# Changing an antibody Fv against an acyl carrier protein

A leucine projecting from a helix was the most distinctive residue of this site on a Bacteroidota acyl carrier protein, with both chains of the starting antibody Fv resting against it.

Target sequence: MEIKEFIEKFAEIFDETDASTLTPETKFREIDEWSSISALGVIALADEEFDVELSGSELRQVNTIQELYNLISSK

Starting Fv: VH: EVHLVESGGALVKPGGSLKLSCAASGFTGDIFLMSWVRQTPDKRLEWVATISDDGDEIYYPDSVKGQFTISRDNAKNTLYLQMSSLKSEDTAMYYCSISSIYAFGYWGQGTSVTVSS VL: DVLMTQTPLSLPVSLGDQASISCKSSQSLNKSYGKFFFEWYLQKPGQSPKLLVYKISNLFSGVPDRFSGSGSGTDFTLKISRVEAEDLGTYYCFQWKYVPFAFGGGTKLEIK

Folding the sequences together gives this model.
Amino acid sequence: MEIKEFIEKFAEIFDETDASTLTPETKFREIDEWSSISALGVIALADEEFDVELSGSELRQVNTIQELYNLISSK
Amino acid sequence: EVHLVESGGALVKPGGSLKLSCAASGFTGDIFLMSWVRQTPDKRLEWVATISDDGDEIYYPDSVKGQFTISRDNAKNTLYLQMSSLKSEDTAMYYCSISSIYAFGYWGQGTSVTVSS
Amino acid sequence: DVLMTQTPLSLPVSLGDQASISCKSSQSLNKSYGKFFFEWYLQKPGQSPKLLVYKISNLFSGVPDRFSGSGSGTDFTLKISRVEAEDLGTYYCFQWKYVPFAFGGGTKLEIK
Repeated sequence: MEIKEFIEKFAEIFDETDASTLTPETKFREIDEWSSISALGVIALADEEFDVELSGSELRQVNTIQELYNLISSK
Repeated sequence: EVHLVESGGALVKPGGSLKLSCAASGFTGDIFLMSWVRQTPDKRLEWVATISDDGDEIYYPDSVKGQFTISRDNAKNTLYLQMSSLKSEDTAMYYCSISSIYAFGYWGQGTSVTVSS
Repeated sequence: DVLMTQTPLSLPVSLGDQASISCKSSQSLNKSYGKFFFEWYLQKPGQSPKLLVYKISNLFSGVPDRFSGSGSGTDFTLKISRVEAEDLGTYYCFQWKYVPFAFGGGTKLEIK
């Protein structure tokens, strides 16, 4: 999966945030809709789209969408 | 083995205060959310408070916002619920519950709170 | 707020019957990976609630395969293929995608 497609899938975690507002450099915790529930949404995305078990501690190690993509892809 | 034990439930008068505790042990995986859920005498379950693993996010329904305060002590692995200005409608069995990956799979046995004159 | 409506309120059965319990949410849970935040619980008399099903259809550890969960969007179903005495109690659906988190009102499974 390419980074552009990943950003489309990542935006699906949110009800109101559109993929067009996001870039690989976006710090995802700074997205207005971001919350602890969104963090669980990222774990759900990793499971559903990549068949990857992402831990909360692993998620804390990354801050940008690009870093998240790299982490999930390396697993 | 995961084990949750609630305590601090009592009979209190309207307007009173009470602090509930939930001691947690036996966890080997990630904890995402810790919650208090109450069951009223008519057997309805009502979510009343949640705190995130790092403590940064706290959620309440409007029905208890400003009345209840959830907190945690990670060193003691203990969850708290501070209740104030108690009303008869707060009479319930109070459960703590902890999410571990996609579900609130761990529940205590509950502690009983009765608010009565 | 997302309201969770269960039907029926009471479900009388004979042992060995198939049972089906409905839960309807006031908002769709398809968006934002909402299906990951839908659960079924059983509360037996005198006990705390116990998780049966998470992620709509995944059986929790130790739950027998006569239980199955299904649904999408706003409509969710829990089925028991052959009711046993240990299955009696009150069943609750639950969503925790959207604050406030919400339980259904419960369905009491009881002997006719």

That residue was target Leu40, in a hydrophobic patch bordered by acidic side chains. Numbering runs sequentially along each chain shown, rather than following an antibody scheme. All structures and effects on binding were computed, not measured.

## Light-chain p.Phe37Leu

Light-chain Phe37, in CDR-L1, lay against target Leu40. With leucine in its place, the variant ranked worse than the starting design and was dropped. The new side chain no longer packed against Leu40 and only grazed target Ile37, suggesting that it lacked the ring's reach.

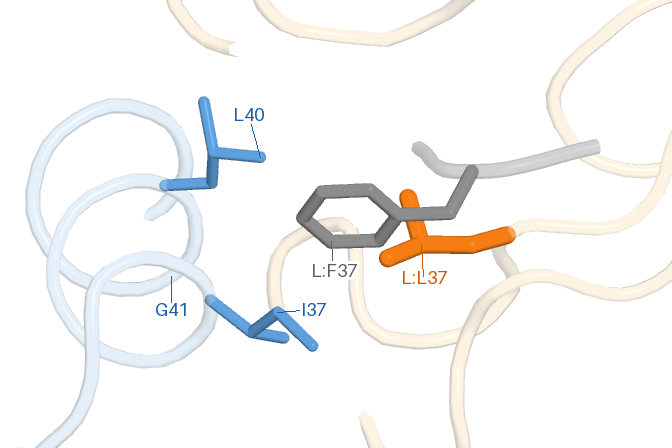
Light-chain p.Phe37Leu near target Ile37 and Leu40, with the old side chain gray, the new one orange and target residues blue. Dashes in these pictures mark polar contacts in a single prediction; the text follows the consensus of the predictions, so the two can differ.

## Light-chain p.Tyr33Phe

Light-chain Tyr33, also in CDR-L1, packed against target Glu12, Ile13, Ala44 and Leu45 and hydrogen-bonded to Glu49. Removing its hydroxyl was predicted to be damaging, so tyrosine stayed. Phenylalanine kept the hydrophobic partners and touched target Glu48, but lost Glu12 and the bond to Glu49. The hydroxyl probably secured the ring at the patch's acidic edge.

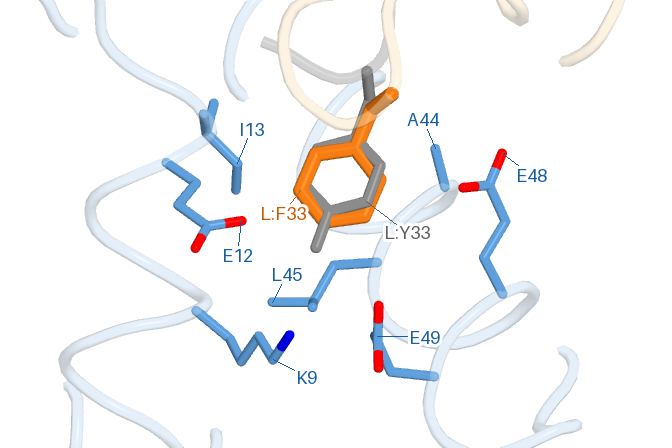
Light-chain p.Tyr33Phe among target Glu12, Ile13, Ala44, Leu45, Glu48 and Glu49.

## Light-chain p.Tyr33Thr

The same tyrosine, which spanned the target surface from Glu12 to Glu49, next became threonine. Predicted binding was weaker, and the starting design remained the running best. Threonine reached only target Ile13, and light-chain Phe37 lost target Leu40. A hydroxyl on so short a side chain apparently could not replace one at the tip of a ring.

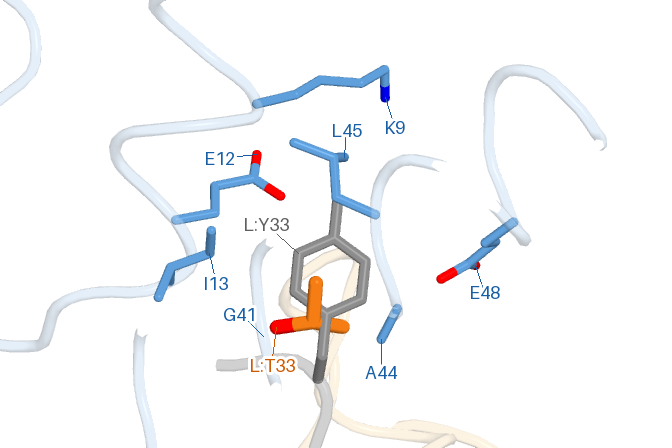
Light-chain p.Tyr33Thr near target Ile13, Ala44 and Leu45.

## Heavy-chain p.Asp53Gln

Heavy-chain Asp53, in CDR-H2, only brushed target Arg60. The glutamine variant ranked better and became the running best. Glutamine made no lasting target contact, and light-chain Lys31 and Tyr98 each lost an interaction with target Asp15. The contacts did not explain the gain.

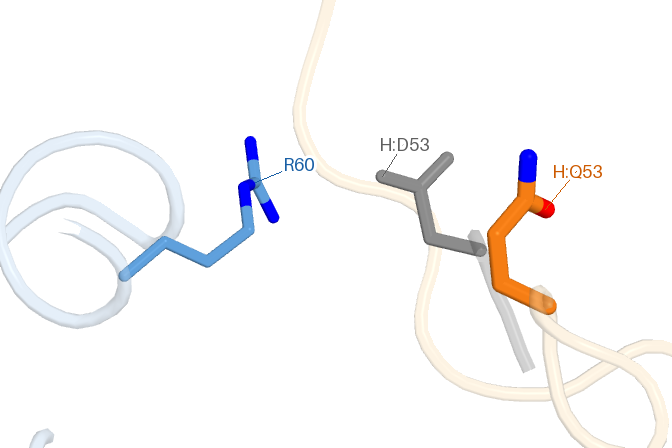
Heavy-chain p.Asp53Gln near target Arg60.

## Heavy-chain p.Ala103Ser

Heavy-chain Ala103, in CDR-H3, had no consistent contact with the target. Serine was predicted to bind more weakly and was not kept. It found no target partner either, so the contacts left the result unexplained.

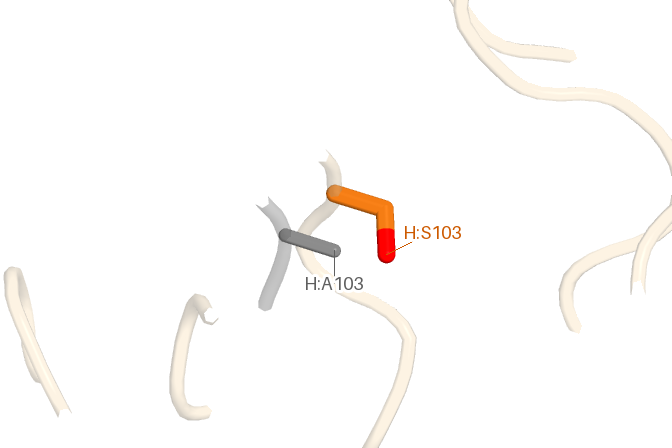
Heavy-chain p.Ala103Ser, with no target residue close enough to draw.

## Light-chain p.Phe37Tyr

This change added a hydroxyl to light-chain Phe37, the ring resting on target Leu40. The variant ranked far worse and was discarded. Tyrosine left Leu40 to pack against target Ile37 and hydrogen-bond to its backbone. Salt bridges formed elsewhere, but heavy-chain Asp30 lost its own to target Arg60. Both replacements at light-chain position 37 gave up Leu40, suggesting that phenylalanine's shape and nonpolar tip suited that spot.

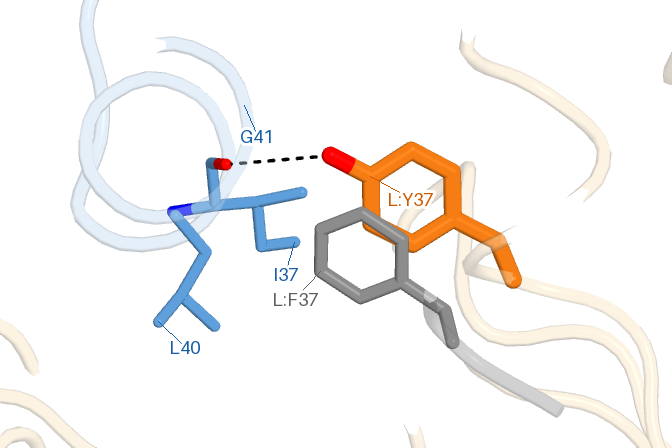
Light-chain p.Phe37Tyr beside target Ile37, Leu40 and Gly41.

## Heavy-chain p.Glu57Leu

Heavy-chain Glu57, in CDR-H2, lay against target Ser35 and Ser36, hydrogen-bonding to both the side chain and backbone of Ser36. Leucine was predicted to be severely damaging, and glutamate was retained. The leucine touched target Ala39 instead, while heavy-chain Asp30 lost target Gly56 and Arg60. Without a hydrogen-bonding group at the serines, the heavy chain seemed to slip out of position.

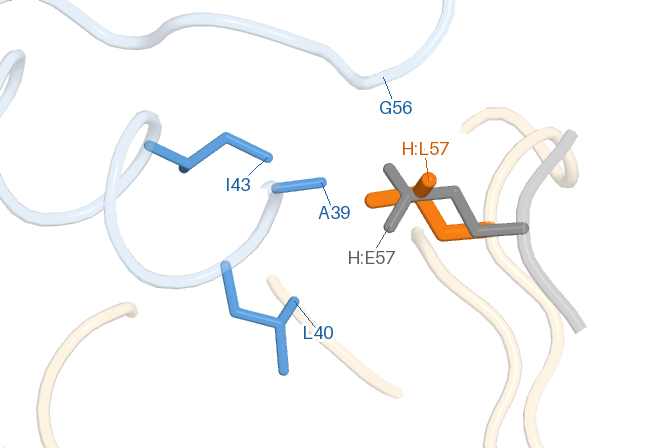
Heavy-chain p.Glu57Leu near target Ala39, Leu40 and Ile43, with the old binder laid onto the new pose.

## Heavy-chain p.Asp30Thr and p.Leu33His, light-chain p.Lys35Tyr

In CDR-H1, heavy-chain Asp30 hydrogen-bonded to the backbone of target Gly56 and Ser57 and paired with Arg60, while heavy-chain Leu33 skimmed target Ser36. Light-chain Lys35, in CDR-L1, formed a salt bridge with target Glu48.

Together, the changes gave much weaker predicted binding, and none was kept. Histidine bonded to target Ser36 and packed against Ser36 and Leu40, but threonine lost contact and tyrosine scarcely reached target Glu48. The lost charge pairs were a plausible cause, though no single change could be blamed.

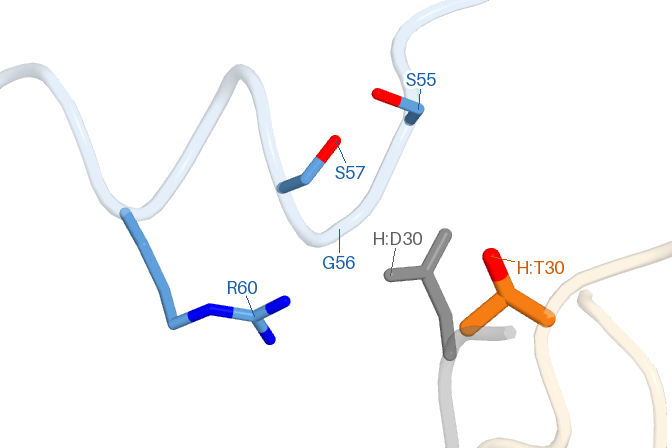
Heavy-chain p.Asp30Thr near target Gly56, Ser57 and Arg60.

## Heavy-chain p.Tyr102Ile

Heavy-chain Tyr102, in CDR-H3, rested on target Ile43. Isoleucine was predicted to be advantageous and joined heavy-chain Gln53 in the running best. It still touched Ile43, and its neighbours rearranged: heavy-chain Ile31 and Ile101 gained target Leu40, while heavy-chain Phe32 left the patch and Asp30 lost its salt bridge. The smaller side chain may have let these aliphatic residues settle onto the helix.

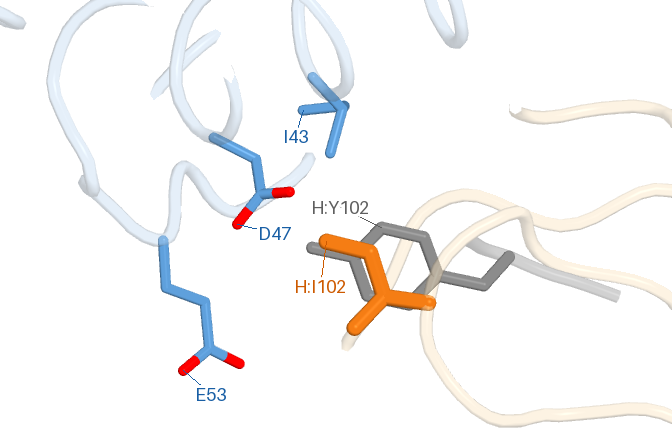
Heavy-chain p.Tyr102Ile near target Ile43, Asp47 and Glu53.

## Heavy-chain p.Asp30Glu, light-chain p.Lys31Leu and p.Tyr98Phe

Heavy-chain Asp30 now only grazed target Ser55 and Gly56. Light-chain Lys31, in CDR-L1, hydrogen-bonded to the backbone of target Asp15, and light-chain Tyr98, in CDR-L3, both bonded to and packed against that aspartate.

The combination ranked far worse and was set aside. Glutamate reached target Arg60 and the backbone of Gly56 and Ser57. However, leucine made no steady contact, phenylalanine kept only the packing, and light-chain Ser32 lost backbone bonds to target Glu12 and Ile13. Losses around target Asp15 may have outweighed the heavy-chain gains, but the changes were not separated.

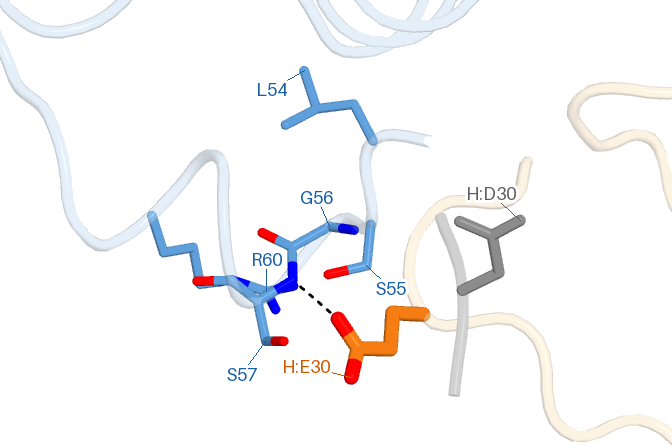
Heavy-chain p.Asp30Glu near target Gly56, Ser57 and Arg60.

## Light-chain p.Lys35His

Light-chain Lys35, the salt-bridge partner of target Glu48, was now changed alone. Histidine was predicted to bind far more weakly, so lysine stayed. A hydrogen bond replaced the salt bridge, and light-chain Lys55 also lost its pairing with Glu48. Histidine is shorter and mostly neutral, so this result, like the earlier tyrosine-containing variant, was consistent with a need for positive charge.

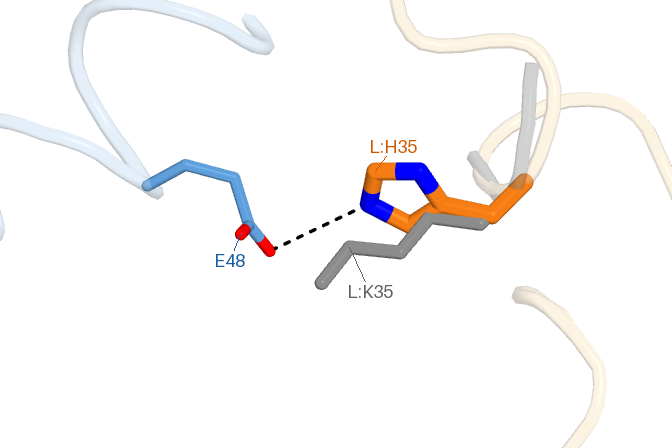
Light-chain p.Lys35His beside target Glu48.

## Light-chain p.Ser32Lys

Light-chain Ser32, in CDR-L1, packed against target Ile13 and hydrogen-bonded to Asp15 and the backbone of Glu12, Ile13 and Phe14. Predicted binding with lysine was much weaker, leaving the running best unchanged. Only a glancing contact with target Glu12 remained. Despite the acidic surroundings, lysine was probably too large for a position so close to the target backbone.

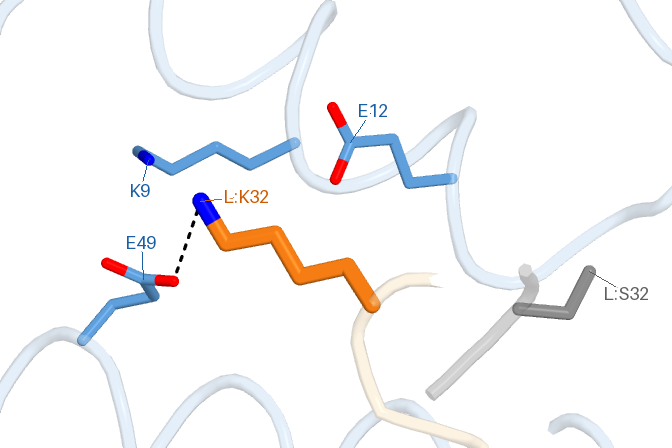
Light-chain p.Ser32Lys near target Lys9, Glu12 and Glu49, with the old binder laid onto the new pose.

## Heavy-chain p.Ile58Lys, light-chain p.Phe36Tyr and p.Lys97Arg

Heavy-chain Ile58, in CDR-H2, had no regular target partner. Light-chain Phe36, in CDR-L1, lay across target Ala44, Asp47 and Glu48, and light-chain Lys97, in CDR-L3, just reached target Ile13 and Ile37.

This variant ranked better, and all three changes entered the running best. Tyrosine preserved the packing and added hydrogen bonds to target Asp47 and Glu48. Arginine bonded to the backbone of target Ile13 and packed against Ile37, while the new lysine made no stable contact. Extra hydrogen-bond donors plausibly suited these oxygen-rich edges, although no change could be credited individually.

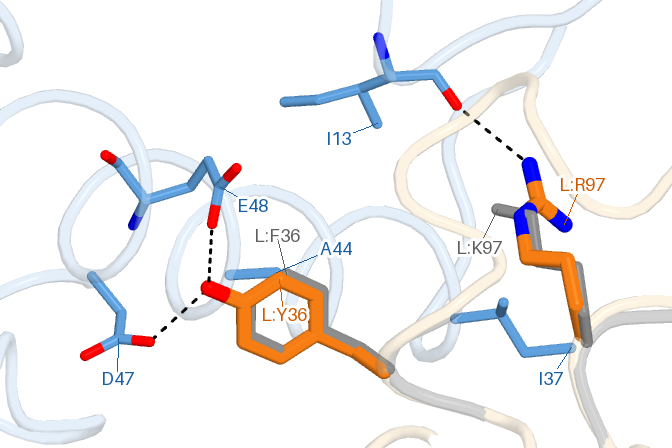
Light-chain p.Phe36Tyr and p.Lys97Arg with target Ile13, Ile37, Ala44, Asp47 and Glu48.

## Heavy-chain p.Ile101Val

Heavy-chain Ile101, in CDR-H3, covered target Leu40, Ile43 and Ala44. Valine was predicted to be tolerated, ranking about the same, and the running best kept isoleucine. The shorter side chain held Leu40 and Ile43 but missed Ala44, suggesting that this last contact was dispensable.

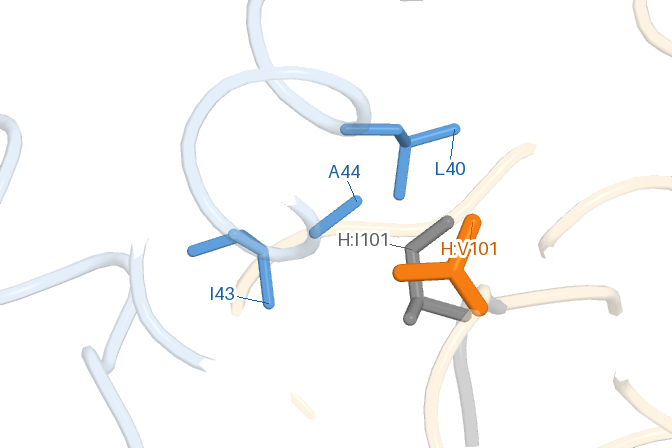
Heavy-chain p.Ile101Val against target Leu40, Ile43 and Ala44.

## Heavy-chain p.Gln53Asp

Heavy-chain Gln53, which had no steady target partner, was returned to aspartate. Predicted binding was essentially unchanged, so glutamine remained. Aspartate made no lasting contact either, though heavy-chain Asp30 and Tyr59 gained hydrogen bonds to target Arg60 and Ser36, respectively. Glutamine's earlier advantage may therefore have depended on the surrounding sequence.

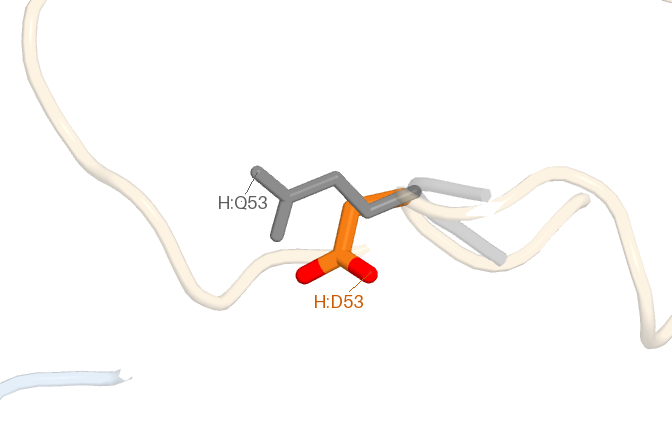
Heavy-chain p.Gln53Asp, with no target residue near enough to show.

## Heavy-chain p.Ser52Met

Heavy-chain Ser52, in CDR-H2, made only light contact with target Ser36. The methionine variant ranked worse and was not carried forward. Methionine packed against target Ser36 and Ile37, and heavy-chain Asp54 paired with target Arg60. However, heavy-chain Ile31 lost target Ala39 and Leu40, and heavy-chain Glu57 lost target Ser35. The added bulk may have displaced more useful contacts than it made.

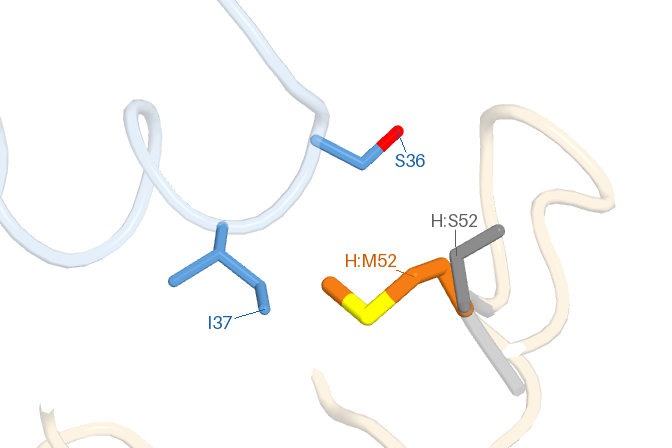
Heavy-chain p.Ser52Met beside target Ser36 and Ile37.

## Heavy-chain p.Ile101Thr

Heavy-chain Ile101, still resting on target Leu40, Ile43 and Ala44, became threonine. The change was predicted to be damaging and was not adopted. Threonine touched Leu40 and Ile43, just as the similarly sized valine had. The likely cost was therefore polarity, with a hydroxyl placed against a hydrophobic surface.

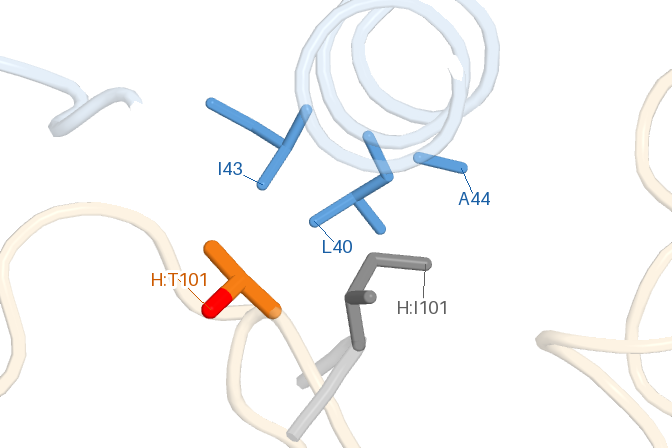
Heavy-chain p.Ile101Thr against target Leu40, Ile43 and Ala44.

## The resulting design

The overall best carried heavy-chain p.Asp53Gln, p.Ile58Lys and p.Tyr102Ile with light-chain p.Phe36Tyr and p.Lys97Arg. It ranked far better than the starting design, and its interface was predicted with confidence.

Final Fv: VH: EVHLVESGGALVKPGGSLKLSCAASGFTGDIFLMSWVRQTPDKRLEWVATISQDGDEKYYPDSVKGQFTISRDNAKNTLYLQMSSLKSEDTAMYYCSISSIIAFGYWGQGTSVTVSS VL: DVLMTQTPLSLPVSLGDQASISCKSSQSLNKSYGKYFFEWYLQKPGQSPKLLVYKISNLFSGVPDRFSGSGSGTDFTLKISRVEAEDLGTYYCFQWRYVPFAFGGGTKLEIK

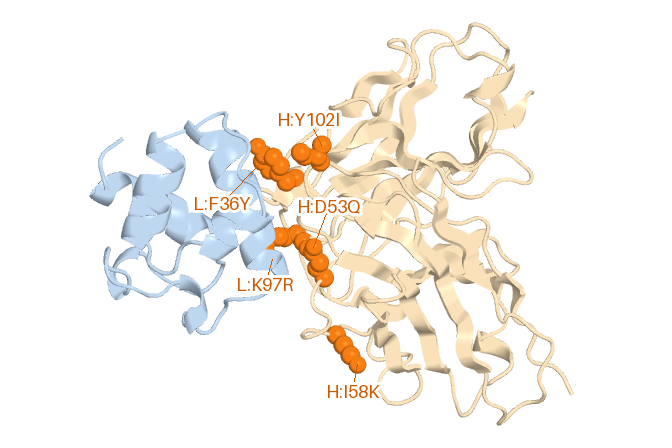
The final complex, with the target pale blue, the binder pale orange and side chains that differ from the start as orange spheres.

## What this target wants from a binder

The predictions favored nonpolar cover over target Leu40 and Ile43: phenylalanine at light-chain 37 and isoleucine or valine at heavy-chain 101, supported by heavy-chain Ile31 and light-chain Trp96. Isoleucine was preferred to tyrosine at heavy-chain 102.

Around the acidic rim, they favored hydrogen-bond donors and well-placed positive charge. Light-chain Tyr33 reached target Glu49, light-chain Lys35 paired with target Glu48, and the small light-chain Ser32 fitted against the target backbone near Asp15. Light-chain Tyr36 and Arg97 were favored only as part of a combination. On the heavy-chain side, Glu57 supplied hydrogen bonds to target Ser36.

The predictions disfavored hydroxyls at light-chain 37 and heavy-chain 101, bulk at light-chain 32 and heavy-chain 52, and removal of the polar groups anchoring the rim. New contacts rarely made up for disturbing those already in place.